# Nanobody design against a Bacteroides graminisolvens HMA domain-containing protein

Target, the HMA domain-containing protein: MKKVFLMLTIVAFSSVVVNAQSHVGHHATTTQKAKTSSTHAMLGVQGNCDMCKARNEKAALGVKGVSSAMWEAKDQKLHVNYNASVTNLSAISKAIAKVGHDTEKDKAIPEVYKALPGCCKYKK

Starting nanobody, numbered sequentially along the chain: QVQLVESGGGLVQAGGSLRLSCAVSGRTFSDLDLGWFRQAPGKEREFVATIFSVGDITLYADSVKGRFTISRDTAKNMVFLQMNSLKIEDTALYYCAVFRPEPRSGGSQGSYVIYWGQGTQVTVSS

This is the structural model for those sequences.
């Protein structure tokens, strides 16, 4: 792969987005999204074993806005709940592919896949 | 653009330890997937370790697992490789690396490019 060295860039500090968390009640017209249920989705994710389960679930849970993730080797599916105002299934899929597991939407990075433990090598 | 500067290499006896550092500049550090690769004389560059932005998940090559630890310090924009129980086989040029989406692949989600710095030499003597 190429090495890319460019001129130093000046740091631009980005704004922090602040979301107010609220109790149920009188400020439902504000920025809060408490009445919107989580989005549930299933995503095809390849893997073999309990280490793959742990990795796939941890990667999904590492995406801001994901509240639950469960992957099962039996059906090769990740069940995920997430806040659609914050994230989406495409972002979750990319996070899993980054850590070495093909999804129905994204391919694993080859160098990362090669580095997976042997029991996690689902490709031949 | 991301720039990577490795340091901390040197000569060390087998069984010893070294800590490699990589200063990362450019875009937002906390969003980067970072790692270490190495290249021994006459061999292809090989994966050593990665720390991902998502969940701080780490992966290690089997040859270094249990001996090497990758970590990062977001406040300092640094990534580290702590290398313990060094072996002669660990002698190599060590590269800090960044995984980035391939800009010219048409935006395919499965296409990534690995960028690395100039490297820092680690020499393990018996």
């Amino acid at each position: 792969m190429k090495k890319v060295f460019l001129m130093l860039t000046i740091v631009a500090f980005s704004s922090v987005v602040v979301n107010a968390q609220s109790h149920v009640g009188h400020h439902a017209t504000t920025t809060q999204k408490a009445k919107t249920s989580s989005t549930h989705a299933m995503l095809g994710v390849q893997g073999n074993c309990d280490m793959c389960k742990a990795r796939n679930e941890k990667a999904a849970l590492g995406v801001k806005g994901v509240s639950s993730a469960m992957w099962e080797a039996k059906d090769q599916k990740l069940h995920v709940n997430y806040n659609a105002s914050v994230t989406n299934l495409s972002a979750i899929s990319k996070a899993i592919a980054k850590v070495g597991h093909d999804t129905e939407k994204d391919k694993a990075i080859p160098e990362v896949y090669k580095a997976l433990p042997g029991c996690c090598k689902y490709k031949k | 653009q991301v720039q990577l500067v490795e340091s901390g290499g040197g000569l060390v006896q087998a069984g010893g330890s070294l800590r490699l550092s990589c200063a990362v500049s450019g875009r937002t550090f906390s969003d980067l997937d970072l790692g270490w690769f190495r290249q021994a004389p006459g061999k292809e560059r090989e994966f050593v370790a990665t720390i991902f932005s998502v969940g701080d998940i780490t992966l290690y090559a089997d040859s270094v697992k249990g001996r090497f630890t990758i970590s990062r310090d977001t406040a300092k924009n640094m990534v580290f490789l702590q290398m313990n129980s060094l072996k002669i086989e660990d002698t190599a040029l060590y590269y800090c690396a960044v995984f980035r989406p391939e800009p010219r692949s048409g935006g395919s989600q499965g296409s990534y490019v690995i960028y690395w710095g100039q490297g820092t030499q680690v020499t393990v003597s018996s």

None of these binders was made or assayed; all structures and binding effects are predictions.

## 1. Q109->K

The binder's Q109, in CDR3, rested against target K94. Replacing it with lysine left predicted binding about unchanged, and the starting design remained the current lead. The mutant could not be placed reliably on the target, so contacts did not explain the result.

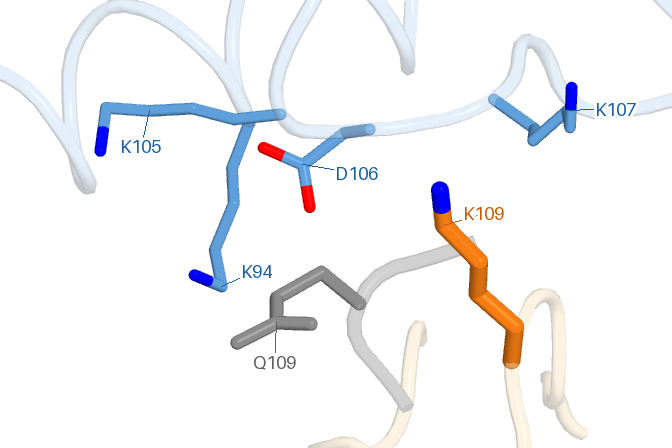
Q109->K laid onto the earlier pose, with the old side chain gray, the new one orange, and target K94, K105, D106 and K107 blue. Dashes in these pictures mark polar contacts in a single prediction; some don't hold up in repeat predictions, and the text doesn't count them.

## 2. F52->T, G55->W, Y112->F

In CDR2, F52 lay against target K98, V99 and V112, while G55 grazed target K58 and G62. In CDR3, Y112 contacted target K98 and I109. The triple mutant was inferior by the score and was dropped. Its pose was uncertain, and no single substitution could be blamed.

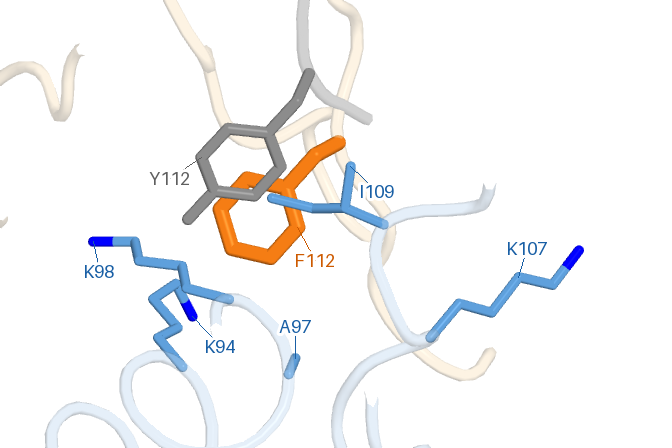
Y112->F with target K94, A97, K98, K107 and I109.

## 3. F52->Y

This substitution added a hydroxyl to the binder ring that met target K98, V99 and V112. It was predicted to impair binding, and F52 stayed. No dependable pose emerged, but a polar group may have been costly to bury beside two valines.

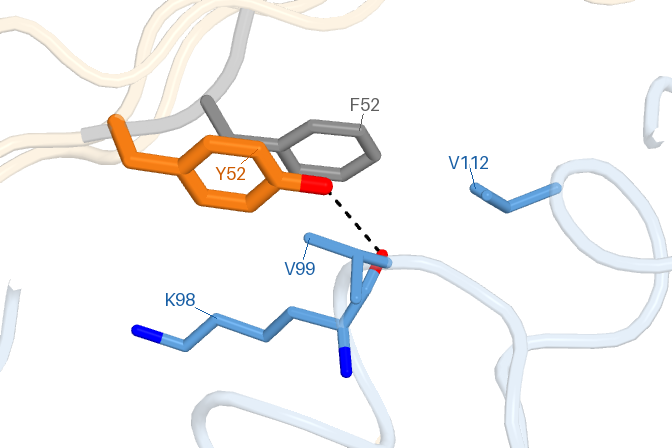
F52->Y with target K98, V99 and V112.

## 4. S53->R

The binder's S53, in CDR2, only brushed target K98. Arginine proved inferior by the score and was not kept. The binding mode was unresolved, though a long, positive side chain could have crowded or repelled the lysine.

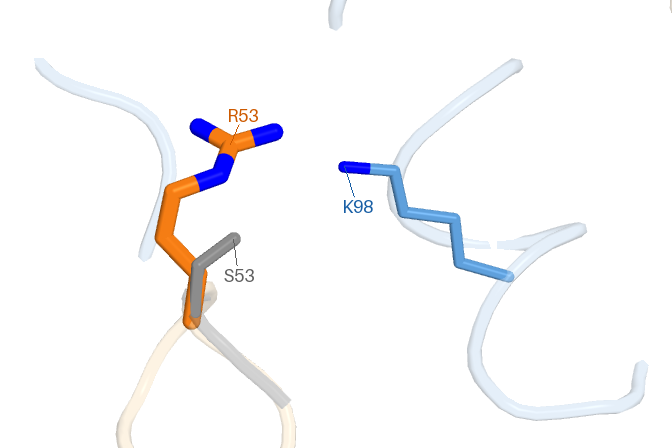
S53->R laid onto the earlier pose, with target K98.

## 5. Q109->H

Histidine replaced the CDR3 glutamine that leaned on target K94. The mutant was level with the current lead by the score and was set aside. The pose shifted, leaving H109 in marginal contact with target K94 and D106, which apparently offered no advantage.

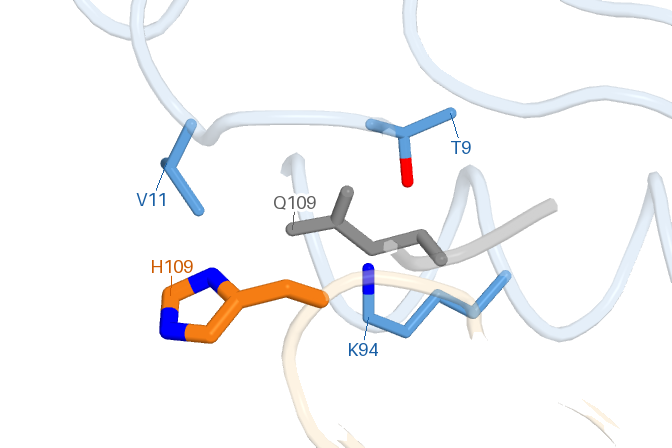
Q109->H with the old binder laid onto the new pose, showing target T9, V11 and K94.

## 6. S53->Y

Tyrosine replaced the small serine that skimmed target K98. This was predicted to impair binding, so S53 remained. The model gave no trustworthy placement. Since both a charged and a neutral large residue had fared poorly, limited room was a plausible shared cause.

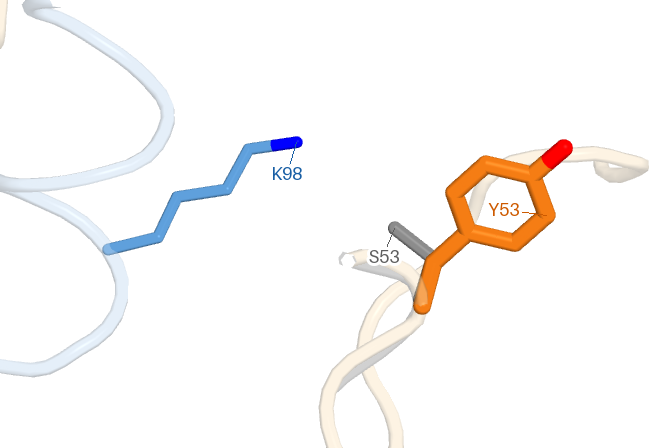
S53->Y with target K98.

## 7. I114->M

The binder's I114, in CDR3, sat against target E111. Methionine made little difference to predicted binding and was not adopted. In a shifted pose, M114 had no consistent target contact. Binder S53 gained a hydrogen bond to target K98, while binder F37 and F99 lost their packing with target E111 and I109, respectively. These changes may have canceled out.

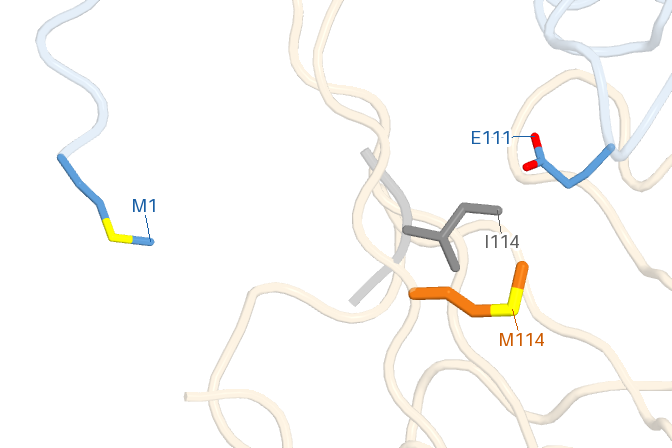
I114->M with target M1 and E111.

## 8. Y112->F

Here the only change was removal of the hydroxyl from binder Y112, which touched target K98 and I109. The substitution was predicted to improve binding, and the mutant became the current lead.

The pose shifted, and F112 reached target K94 and A97 as well as K98 and I109. A plain ring probably suited this patch of nonpolar side chains and lysine carbon chains. Elsewhere, binder E44 formed a salt bridge with target K114, binder F47 met target V112, and binder V54 met target V63, although binder F99 lost target V112.

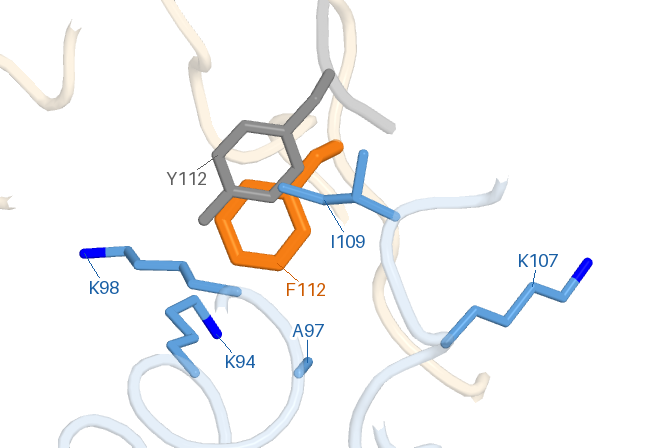
Y112->F with target K94, A97, K98, K107 and I109.

## 9. L59->M

In the current lead, L59 of CDR2 made only glancing contact with target V99 and V112. Methionine was superior by the score and was carried forward. M59 settled against both valines, probably because its flexible, unbranched chain could reach a surface that leucine fitted loosely.

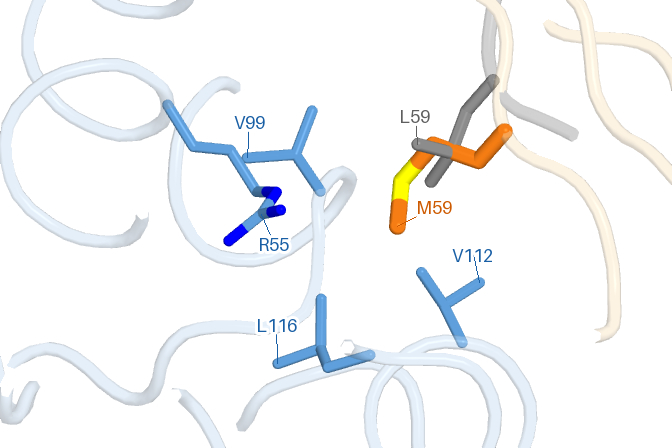
L59->M with target R55, V99, V112 and L116.

## 10. F52->P

The binder's F52, now resting on target K98 and V99, was changed to proline. The mutant was predicted to impair binding and was discarded. P52 held no lasting contact with the target, and binder V54 lost target V63. Proline was probably too short to fill the site and may also have altered the loop's backbone.

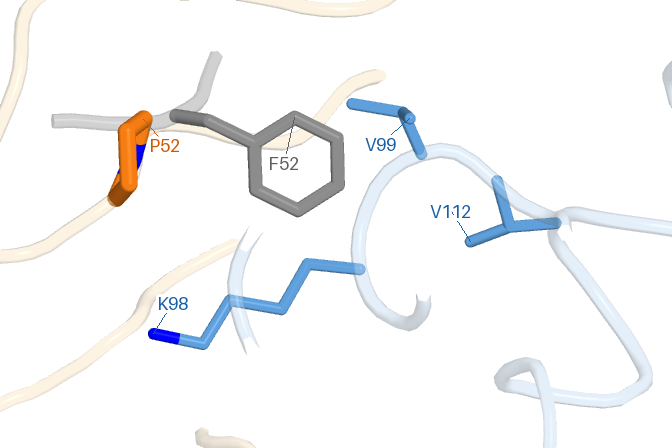
F52->P with target K98, V99 and V112.

## 11. S108->H

The binder's S108, in CDR3, lay just within reach of target K105. With histidine, predicted binding was essentially the same, and the current lead stood. H108 touched K105 just as lightly, suggesting a peripheral position. A new backbone hydrogen bond between binder G55 and target G62 brought no evident benefit.

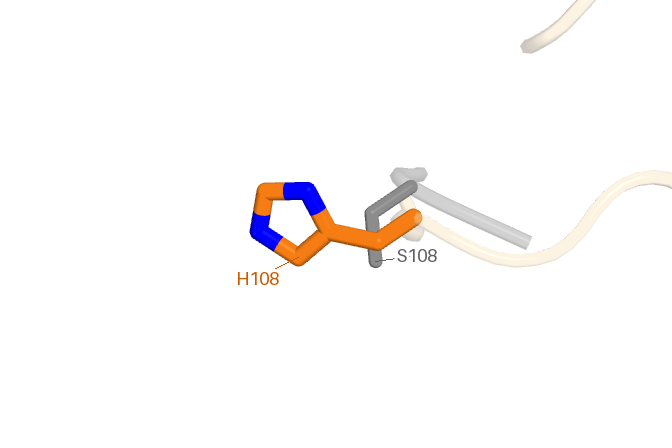
S108->H, with no target residue close enough to be drawn.

## 12. F52->M, M59->T, Q109->L

Binder F52 contacted target K98 and V99, and binder M59 contacted target V99 and V112. In the current lead's pose, binder Q109 hydrogen-bonded to the backbone of target T103 and lay along K105, D106 and K107. The triple mutant was far superior by the score and took over as the current lead.

M52 kept contact with target K98, T59 met target V112 and A115, and L109 lay against target K105 and K107 without the hydrogen bond. Binder V54 traded target V63 for A59. Methionine and leucine may have fitted well along the lysines' carbon chains, but the contacts did not account for so large a gain, and no substitution could be credited alone.

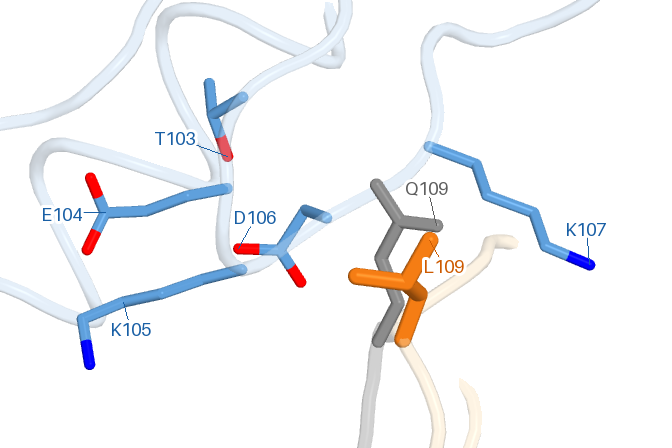
Q109->L with target T103, E104, K105, D106 and K107.

## 13. M52->D

Aspartate replaced the binder methionine that lay along target K98. This was predicted to impair binding severely, and M52 was retained. The mutant's pose was unreliable. Although aspartate can pair with lysine, the site probably called for nonpolar packing, which a short, charged side chain could not supply.

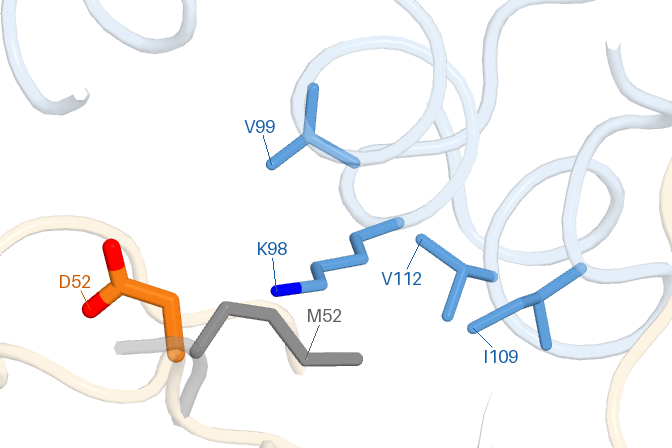
M52->D laid onto the earlier pose, with target K98, V99, I109 and V112.

## 14. G55->A

The binder's G55 made faint contact with target K58 and G62. Alanine was predicted to improve binding, and this mutant became the current lead. A55 nestled against target K58, so the added methyl probably filled a small gap. It may also have stiffened CDR2.

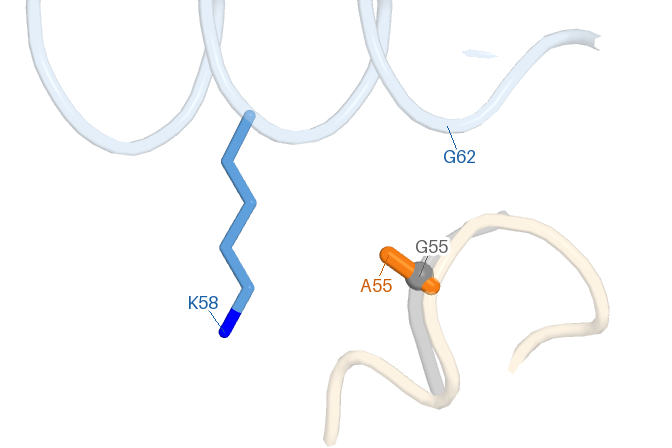
G55->A with target K58 and G62.

## 15. A55->F, L109->A, G110->R

Binder A55 touched target K58, and binder L109 touched target K105 and K107. Binder G110, also in CDR3, formed backbone hydrogen bonds with the backbones of those same two lysines. The mutant was far inferior by the score and was rejected. No clear pose was found. Crowding at 55, lost packing at 109, or a bulky positive residue at 110 could each have contributed.

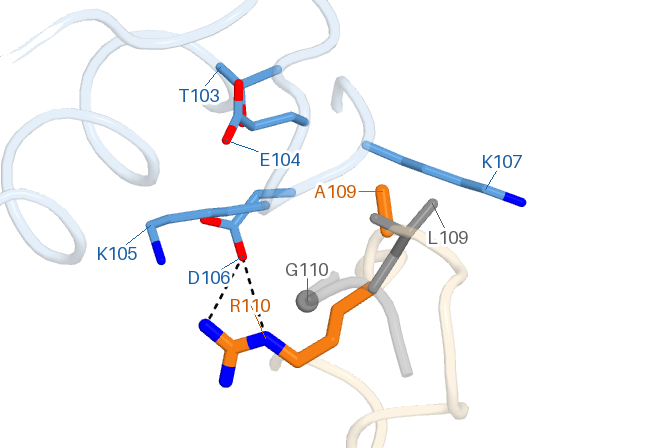
L109->A and G110->R with target T103, E104, K105, D106 and K107.

## Final design

The best design overall was mutant 14: QVQLVESGGGLVQAGGSLRLSCAVSGRTFSDLDLGWFRQAPGKEREFVATIMSVADITTYADSVKGRFTISRDTAKNMVFLQMNSLKIEDTALYYCAVFRPEPRSGGSLGSFVIYWGQGTQVTVSS

Relative to the start, it carried F52->M, G55->A, L59->T, Q109->L and Y112->F. It was far superior by the score, and its interface was modelled with confidence.

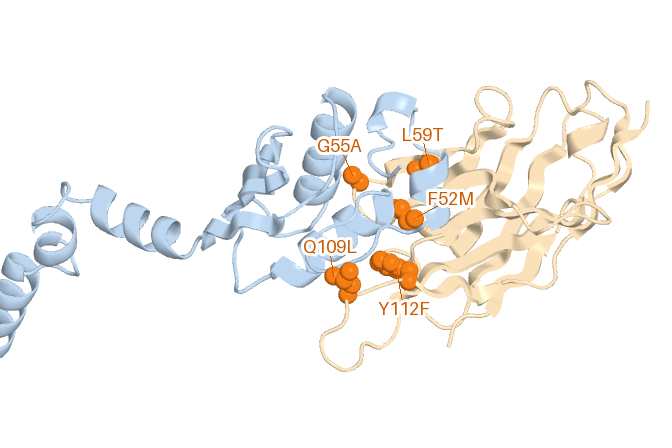
The final complex, with the target pale blue, the binder pale orange, and side chains that differ from the start as orange spheres.

## What the target wants from a binder

The predictions favored mostly nonpolar side chains against the target's helices, with polar anchors at specific points. Target K98 was central, forming a salt bridge with binder D33 in CDR1 and contacting binder M52 and F112. Phenylalanine was preferred over tyrosine at binder 112, where it also met target K94 and I109.

In CDR2, the predictions favored methionine or phenylalanine at 52, serine at 53 and alanine at 55. At 59, methionine beat leucine, while the final threonine was assessed only alongside other substitutions. In CDR3, L109 and the backbone of G110 held the target's K105–K107 loop, though neither was tested alone.

Several unvaried binder residues completed the interface. V54 met target A95, and I57 met target K58, A59 and V99. F99 and P101 met target I109 and K94, respectively. Framework F37 and F47 covered target E111, with F47 also reaching A115.

The predictions disfavored tyrosine, aspartate or proline at binder 52 and large residues at 53. Large aromatics at 55 and arginine at 110 also appeared only in inferior mutants, but always in combination, so the case against them was weaker.